Nanobody replacements against a FeoA-like domain

The binder covers a patch of strands, loops and one side of a helical segment on a ferrous iron transporter FeoA-like domain-containing protein from Pseudomonadota. The surface mixes aliphatic side chains with acidic and basic ones and includes a glycine-rich loop. All structures and binding effects described here are computed, and none is measured.

Target: MPDPSSTTNLLKLQNGRSGRIASIEGGKQMVRRMLSLGLRVGTVINMLNHRGNSVVIQNKGTRVALGPGIAEKLLIEPLEN

Starting binder, a nanobody (VHH) of 121 residues: QVQLQESGGGLVQAGGSLRLSCTYSGQTSGINVMGWFRQAPGKERETVATIFSRTGITQYADAVKGRFTISRDNAKDTVYLEMNSLKPEDTAVYYCASYVYSEDDDNRWNWGQGTQVTVSS

Structure prediction before any mutation:
């Protein structure tokens, strides 16, 4: 199991690591926005790349690009790779 | 709604210890994560420690690793923050918070009213 000793939002999740979305800041509007991308509390994602200030994650067979202002609002429970 | 009540703050000398308690009540079955946050005068509120309900995994800010321990006692509906080797820079109002997830309802952090911790040199 990964060591969970540091706080992790999606922006800080290292390339190649997996995580579960534990919380989404921004209320119902943000939750709906994430759901339209297939992302919700409990979704397991893989970090593929950090590109400038943005991240690209994989949710099953789908790749999703998120800006830093959105990525920092997703608290991530780290998982073992 | 989740109600949160912090206690255990106070004045302590540098190098000393305190334990903060946060009793939670209300609609607590959906709590996904709980945590301790702090805000020093003139600074942004920052995460101190979190504990995930599903796994019990804990996470800490770098500044408190090795000194602070978050734990939860579900029998008492209480989350603790054990703070050891306290430094003046740990001086802040400490807030307990919980995040409840529901597909049809509120998906936000709920905050306690805070407890003051003051560490004197």
């Amino acid at each position: 199991m990964p060591d969970p000793s540091s706080t992790t939002n999606l922006l800080k999740l290292q390339n190649g690591r997996s995580g579960r979305i534990a919380s989404i800041e921004g209320g119902k509007q943000m939750v709906r926005r994430m759901l339209s991308l297939g992302l919700r509390v409990g979704t397991v994602i893989n970090m593929l790349n950090h590109r400038g200030n943005s991240v690209v994650i994989q949710n099953k067979g789908t790749r999703v690009a998120l800006g830093p202002g959105i990525a920092e609002k997703l608290l991530i429970e780290p998982l073992e790779n | 709604q989740v109600q949160l009540q912090e206690s255990g703050g106070g004045l302590v000398q540098a190098g000393g210890s305190l334990r903060l308690s946060c009793t939670y009540s209300g609609q607590t079955s959906g709590i996904n994560v709980m945590g301790w946050f702090r805000q020093a005068p003139g600074k942004e509120r920052e995460t101190v420690a979190t504990i995930f309900s599903r796994t019990g995994i804990t996470q800490y800010a770098d500044a408190v690793k090795g000194r602070f321990t978050i734990s939860r006692d579900n029998a008492k509906d209480t989350v603790y923050l054990e703070m050891n080797s306290l430094k003046p820079e740990d001086t802040a109002v400490y807030y307990c918070a919980s995040y409840v997830y529901s597909e049809d309802d509120d998906n936000r952090w709920n905050w306690g009213q805070g407890t003051q911790v003051t560490v004197s040199s």

Residues are numbered sequentially along each chain, without an antibody numbering scheme. A script chooses the replacements, all in the binder, and each trial is built on and compared with the parent sequence, the best design up to that point. The starting binder has no reliable placement on the target, so its residues cannot be assigned contacts.

Trial 1. N32R + N107T puts a long, basic side chain in CDR1 and a branched hydroxyl one in CDR3, replacing asparagines with no known partners. Once these replacements are made, the binder is predicted to grip the target more loosely than the parent sequence does. The variant has no dependable pose either, which leaves the cause open.

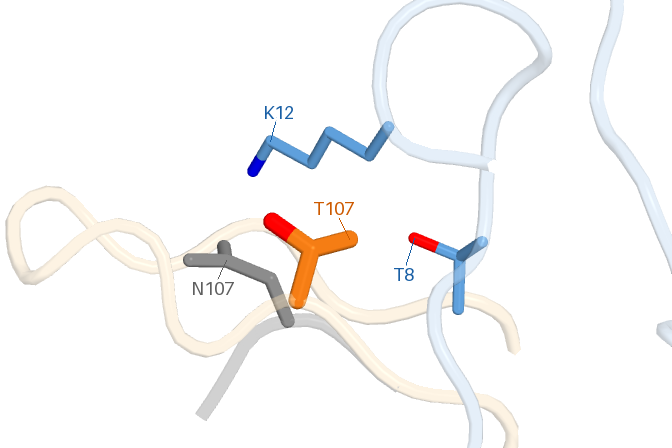
N107T near target Thr8 and Lys12, with the old binder laid onto the new pose and, as in all close-ups, the old side chain gray, the new one orange and target residues blue. Each close-up shows one of several predicted models, with close polar atoms joined by dashes; the text counts only contacts that most of the models share.

Trial 2. F52E + Y101F exchanges a CDR2 ring for an acid and removes a hydroxyl from CDR3. Neither original residue has an assigned contact. As far as binding the target goes, the pair is predicted to be detrimental. Placement stays uncertain. Losing the hydrophobic ring at 52 is the bigger chemical change, but its effect is not isolated.

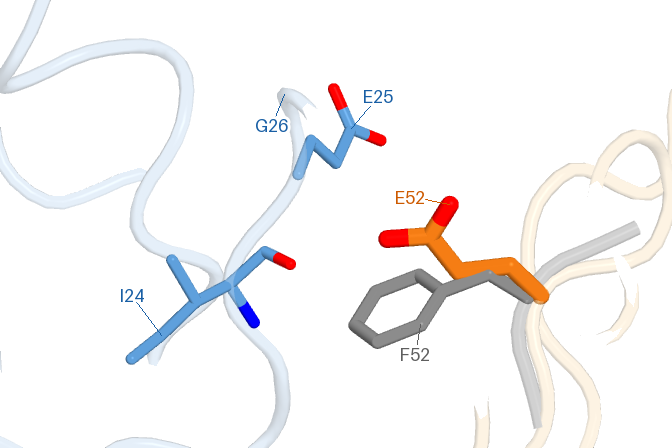
F52E with target Ile24, Glu25 and Gly26, the old binder laid onto the new pose.

Trial 3. V33I lengthens a CDR1 side chain, whose contacts are unknown, by one carbon. Scoring it suggests poorer binding to the target. This replacement stands alone, so the loss belongs to it. Room at 33 may be limited, although no trustworthy pose confirms that.

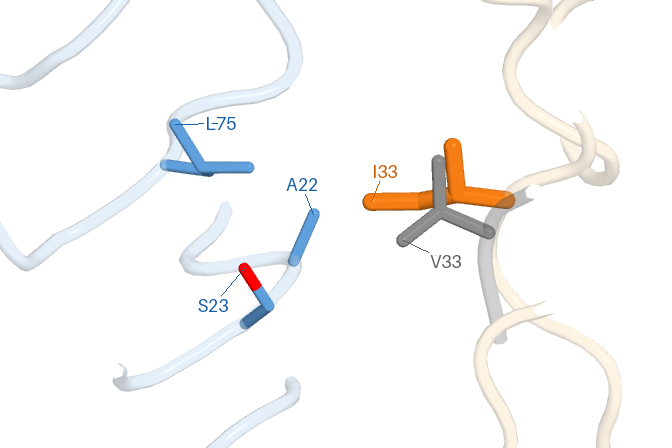
V33I with target Ala22, Ser23 and Leu75.

Trial 4. N32A + Y101K strips an amide from CDR1 and turns a CDR3 aromatic residue into a cation. Neither has a known partner in the parent sequence. Predicted binding strength for the variant seems lower than for the parent sequence. The binder remains unplaced, and either replacement could be responsible.

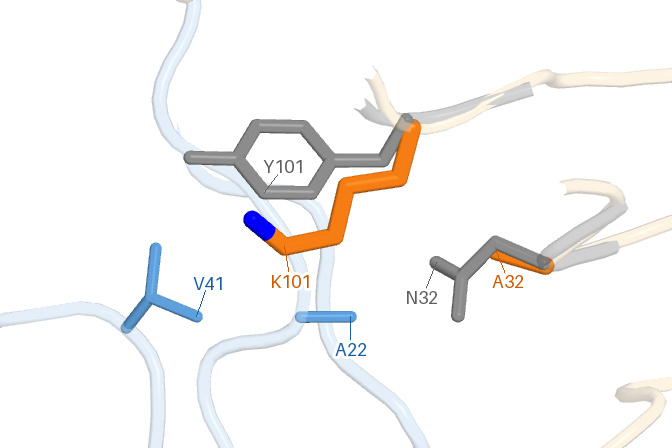
N32A + Y101K with target Ala22 and Val41, the old binder laid onto the new pose.

Trial 5. V33G + Y101H removes the side chain at 33 and puts a smaller, more polar ring at 101, again with no established contacts to start from. Of the two, the parent sequence and the variant, the better predicted binder is the parent sequence. No firm pose emerges. Glycine could loosen CDR1, or histidine could offer too little hydrophobic surface.

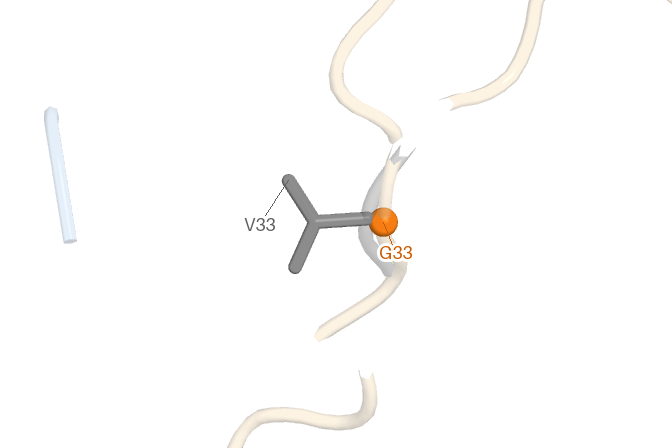
V33G, with the old binder laid onto the new pose and no target residue near enough to draw.

Trial 6. E103K reverses the charge of a CDR3 residue with no assigned partner. With this replacement made, the binder is expected to grip the target about as tightly as the parent sequence does. Lys103 makes no consistent contact with the target, which may be why its charge matters little here. The replacement is not kept.

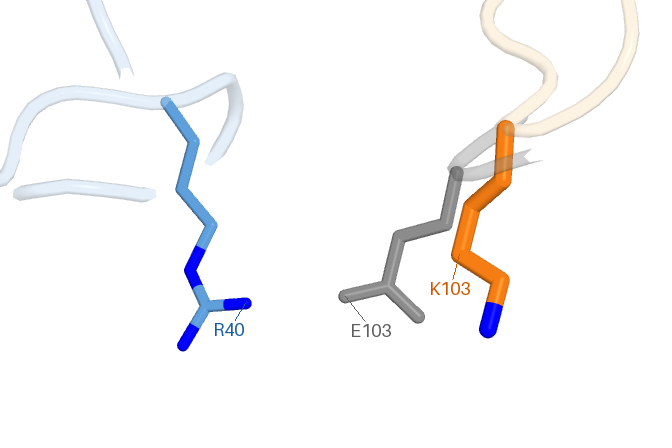
E103K with target Arg40.

Trial 7. R54D + T55Y reverses a charge in CDR2 and puts a bulky ring beside it. What the original residues touch is unresolved. For binding the target, the combination is computed to be detrimental. The model cannot place this variant with confidence, so charge and size are both possible causes.

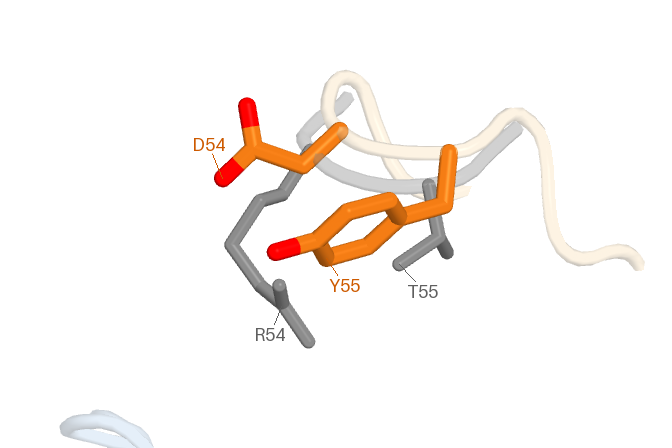
R54D + T55Y, with the old binder laid onto the new pose and no target residue near enough to draw.

Trial 8. N32S + D105A shortens a polar CDR1 side chain and removes a CDR3 carboxylate, neither with known contacts. Scoring the pair suggests unchanged binding to the target. The pose is still undefined, and the replacements could be individually harmless or could offset each other. The parent sequence stays as it is.

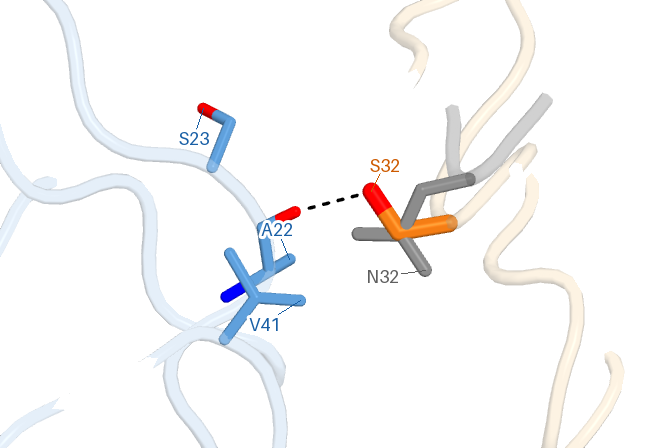
N32S with target Ala22, Ser23 and Val41.

Trial 9. N32H + E103Q brings an imidazole into CDR1 and neutralizes a CDR3 acid, at positions with no assigned contacts. The variant's modelled binding strength seems lower than that of the parent sequence. There is no reliable pose to explain this. Since even lysine is tolerated at 103 in trial 6, His32 is the likelier cause, though it is not tested alone.

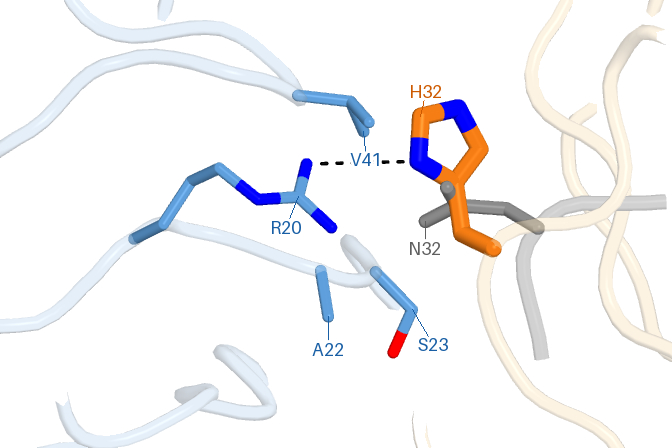
N32H with target Arg20, Ala22, Ser23 and Val41.

Trial 10. Q59N + W109K shortens a CDR2 amide and replaces a large CDR3 ring with a flexible cation. The partners of both original residues are unknown. Between the parent sequence and the variant, the prediction favors the parent sequence as the better binder. Placement remains doubtful, and the loss cannot be pinned on either position.

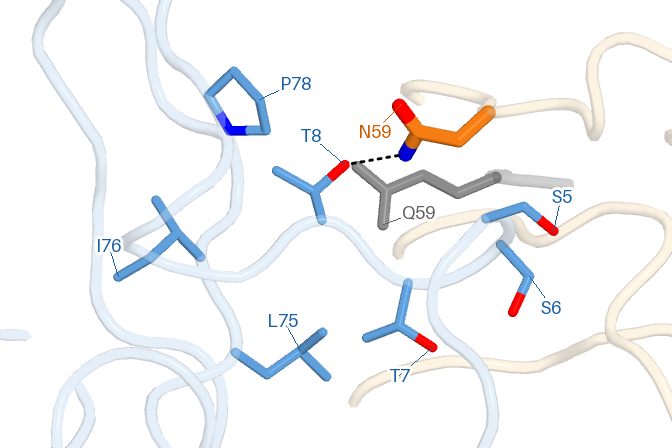
Q59N with target Thr8, Leu75, Ile76 and Pro78 among the surrounding residues.

Trial 11. D105G removes the whole side chain of a CDR3 aspartate with no assigned contact. Once it is made, the binder is predicted to grip the target more tightly than the parent sequence does. The complex now has a defined pose, in which Gly105 only grazes target Lys28. So light a contact hardly explains the gain, and glycine more plausibly lets CDR3 adopt a shape that fits. D105G joins the parent sequence.

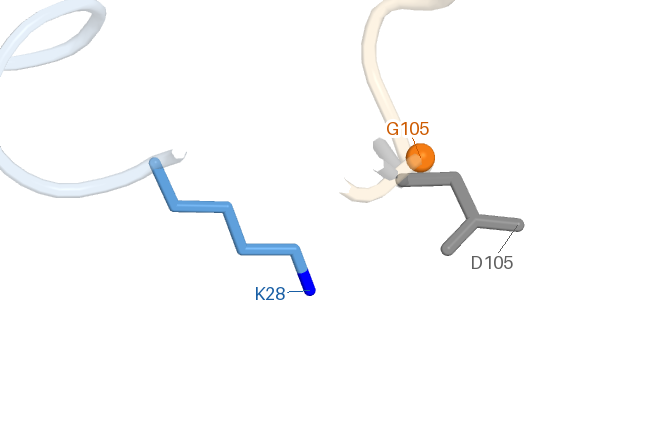
D105G with target Lys28.

Trial 12. T55S + G105A removes a methyl group in CDR2 and adds one in CDR3. Thr55 hydrogen-bonds to and rests against target Glu77, while Gly105 brushes target Lys28. As far as predicted binding goes, the pair is strongly detrimental, and the defined pose is lost. Serine retains a hydroxyl but offers less packing, and alanine restricts the backbone. A preference for glycine at 105 would also fit the lack of gain in trial 8, but Ser55 may contribute.

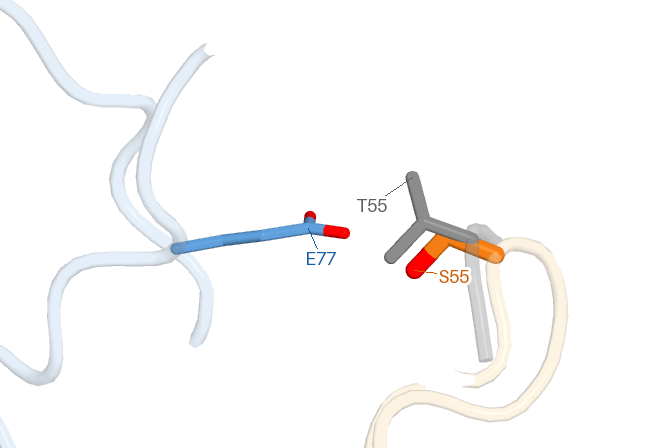
T55S with target Glu77, the variant laid onto the earlier design's pose.

Trial 13. I57S puts a small hydroxyl side chain in CDR2, where Ile57 lies against target Pro78 and Glu80. Scoring it suggests essentially unchanged binding. Ser57 hydrogen-bonds to target Glu77, and binder Arg108 comes to rest on target Gly27. The new interactions appear to just repay the lost packing, and the replacement is not kept.

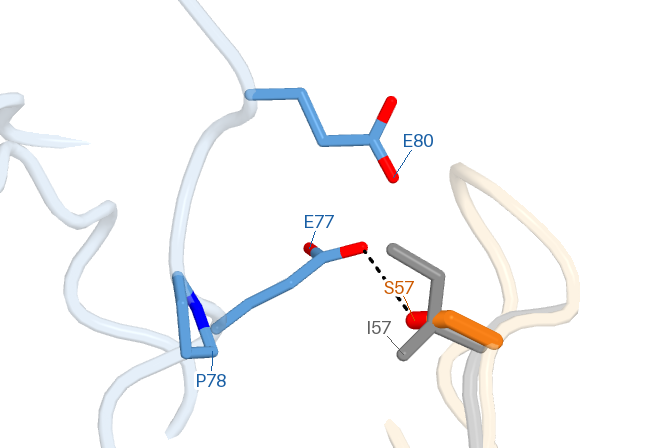
I57S with target Glu77, Pro78 and Glu80.

Trial 14. S102N + W109K changes two CDR3 residues. Ser102 has no persistent target contact, and Trp109 leans on target Ser23. Predicted binding strength for the variant seems higher than for the parent sequence. Asn102 also lacks a steady partner, while Lys109 forms a salt bridge and a backbone hydrogen bond with target Glu25. Binder Phe52 shifts from target Leu75 to Ile76 and Pro78, binder Thr50 meets target Thr8, and binder Tyr99 loses target Ser23 and Ile24. Charge pairing is a plausible reason for the gain, but W109K is not isolated, and it is part of a predicted loss in trial 10, with a different companion and no Gly105. Both replacements are carried forward.

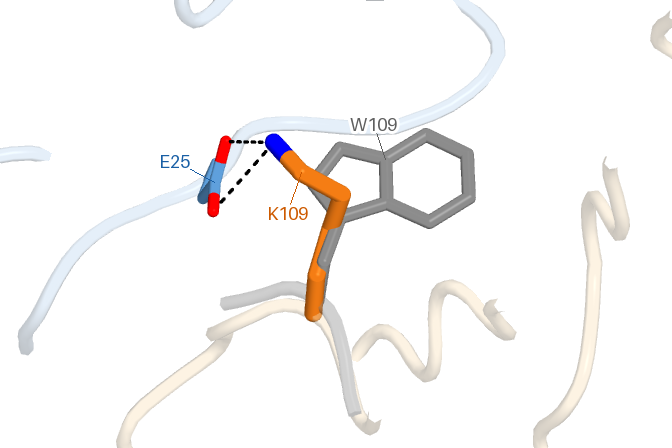
W109K with target Glu25, the old binder laid onto the new pose.

Trial 15. N32Q + N107H enlarges two asparagines. In CDR1, Asn32 hydrogen-bonds to target Ser23 and the backbone of target Ala22. In CDR3, Asn107 makes a backbone-to-backbone hydrogen bond with target Gly26. Of the two sequences, the parent sequence is by far the better predicted binder. The variant has no reliable pose. Glutamine may overreach the partners of Asn32, and histidine may crowd the target's glycine-rich loop.

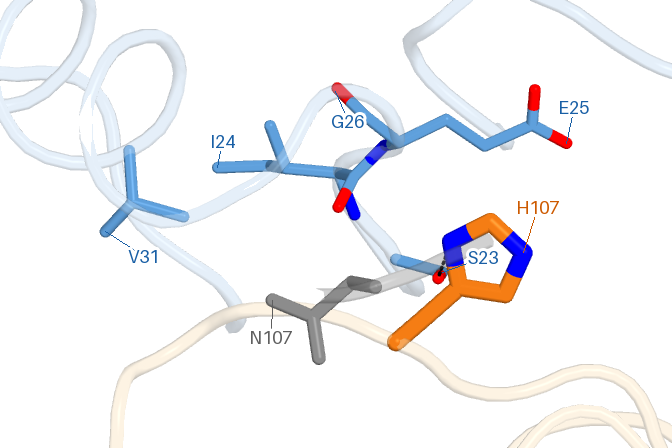
N107H with target Ser23, Ile24, Glu25, Gly26 and Val31.

Trial 16. R54K + N107H exchanges one cation for another in CDR2 and puts histidine where Asn107 bonds to the backbone of target Gly26. Arg54 forms a salt bridge with target Glu77 and lies against target Arg20 despite their like charges. With both replacements made, the binder is expected to grip far more loosely than the parent sequence does, and its placement becomes uncertain. The histidine shared with trial 15 is a natural suspect. However, lysine also lacks the flat guanidinium group that may let Arg54 stack on another arginine.

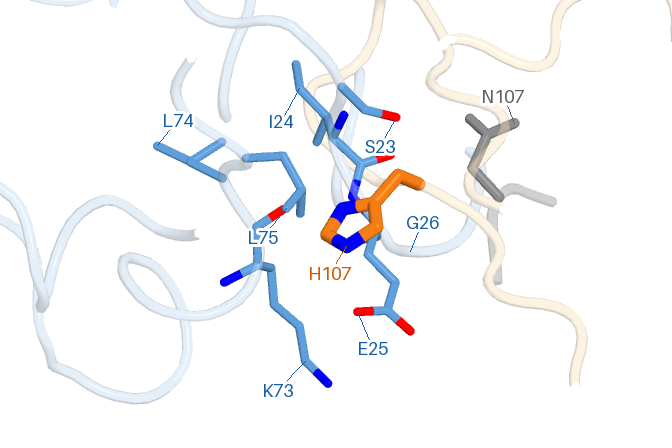
N107H with target Ser23 to Gly26 and Lys73 to Leu75, the variant laid onto the earlier design's pose.

Trial 17. Y101F + E103R removes a hydroxyl and reverses a charge in CDR3. Tyr101 sits against target Ile24, Val31 and Val41, while Glu103 touches target Leu35 and forms a salt bridge with target Arg40. For binding the target, the pair is predicted to be highly detrimental, and no dependable pose remains. Repulsion from target Arg40 is possible, but E103K is neutral in the starting binder. Either the charge matters only in this pose, or the tyrosine hydroxyl has a role that the contacts do not reveal.

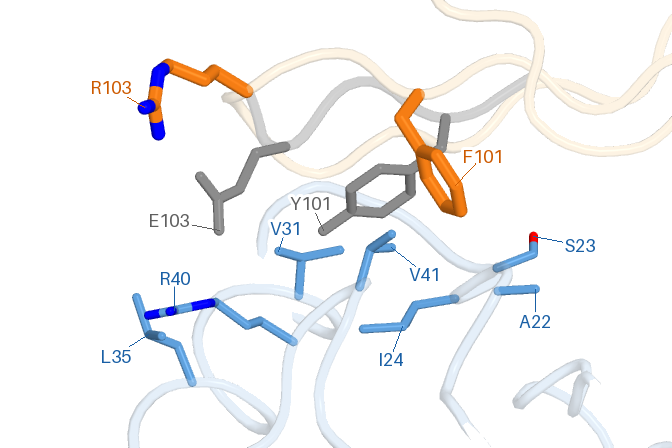
Y101F + E103R with target Ile24, Val31, Leu35, Arg40 and Val41 among the surrounding residues.

Trial 18. V33A + I57S shrinks side chains in CDR1 and CDR2. Val33 just reaches target Ala22 and Ser23, and Ile57 lies on target Glu77 and Pro78. Scoring the pair suggests much better binding to the target. Ala33 lightly touches target Leu75, and Ser57 hydrogen-bonds to target Glu77. Binder Phe52 regains target Leu75 and leaves Pro78, while binder Thr50 and Glu103 lose target Thr8 and Leu35, respectively. Less bulk at 33 may let the binder settle closer, consistent with the predicted loss for isoleucine, although glycine with Y101H does not help in trial 5. I57S alone is neutral in an earlier parent sequence, but V33A is never isolated, so the credit goes to the pair. Both are kept.

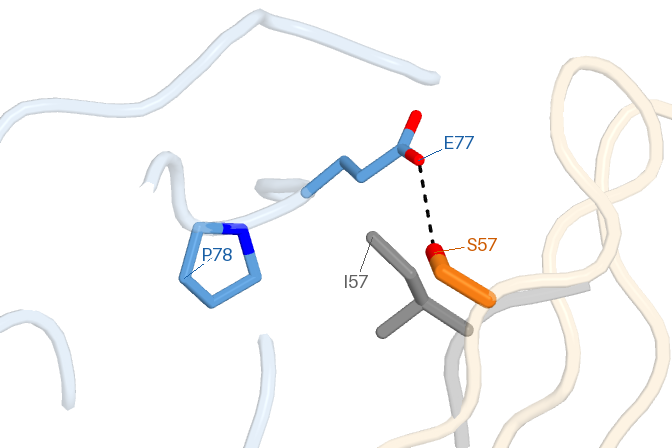
I57S with target Glu77 and Pro78.

The best design overall carries V33A + I57S + S102N + D105G + W109K. It is predicted to bind far better than the starting binder, with moderate confidence in the modelled interface.

Final sequence: QVQLQESGGGLVQAGGSLRLSCTYSGQTSGINAMGWFRQAPGKERETVATIFSRTGSTQYADAVKGRFTISRDNAKDTVYLEMNSLKPEDTAVYYCASYVYNEDGDNRKNWGQGTQVTVSS

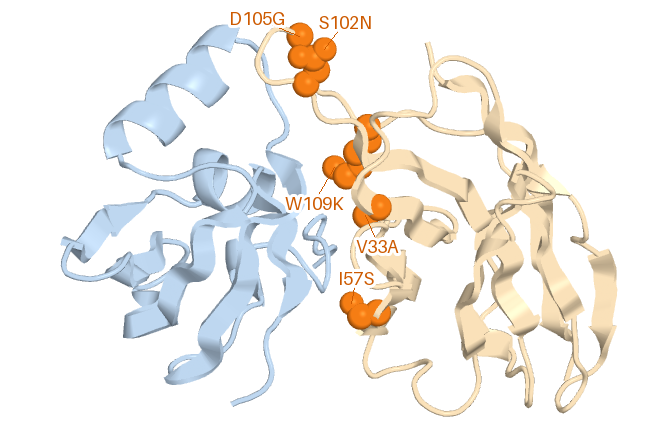
The final complex, with the target pale blue, the binder pale orange and side chains that differ from the start shown as orange spheres.

On the target's strands, the predictions favor hydrogen-bond donors and a cation around Glu77, supplied by binder Thr55, Ser57 and Arg54. Beside them, aromatic rings cover the exposed surface: binder Phe52 lies over target Ala22, Leu75, Ile76 and Glu77, and binder Tyr99 also meets Leu75. Binder Gln59 rests on target Pro78. In CDR1, the favored arrangement is a compact polar residue, Asn32, bonding to the backbone of target Ala22, next to a small Ala33.

In CDR3, the predictions favor Tyr101 against target Ile24 and Val41, Glu103 against target Val31, and a cation at 109 paired with target Glu25. Binder Asn107 and Arg108 meet target Gly26 through a backbone hydrogen bond and packing, respectively. Glycine at 105 is the only replacement predicted to help on its own, probably through loop shape.

The predictions argue against extra bulk at binder position 33. Larger residues at 32, histidine at 107, alanine in place of Gly105, and the tested substitutes for Phe52, Arg54, Thr55 and Tyr101 also look best avoided, though that evidence comes entirely from paired replacements.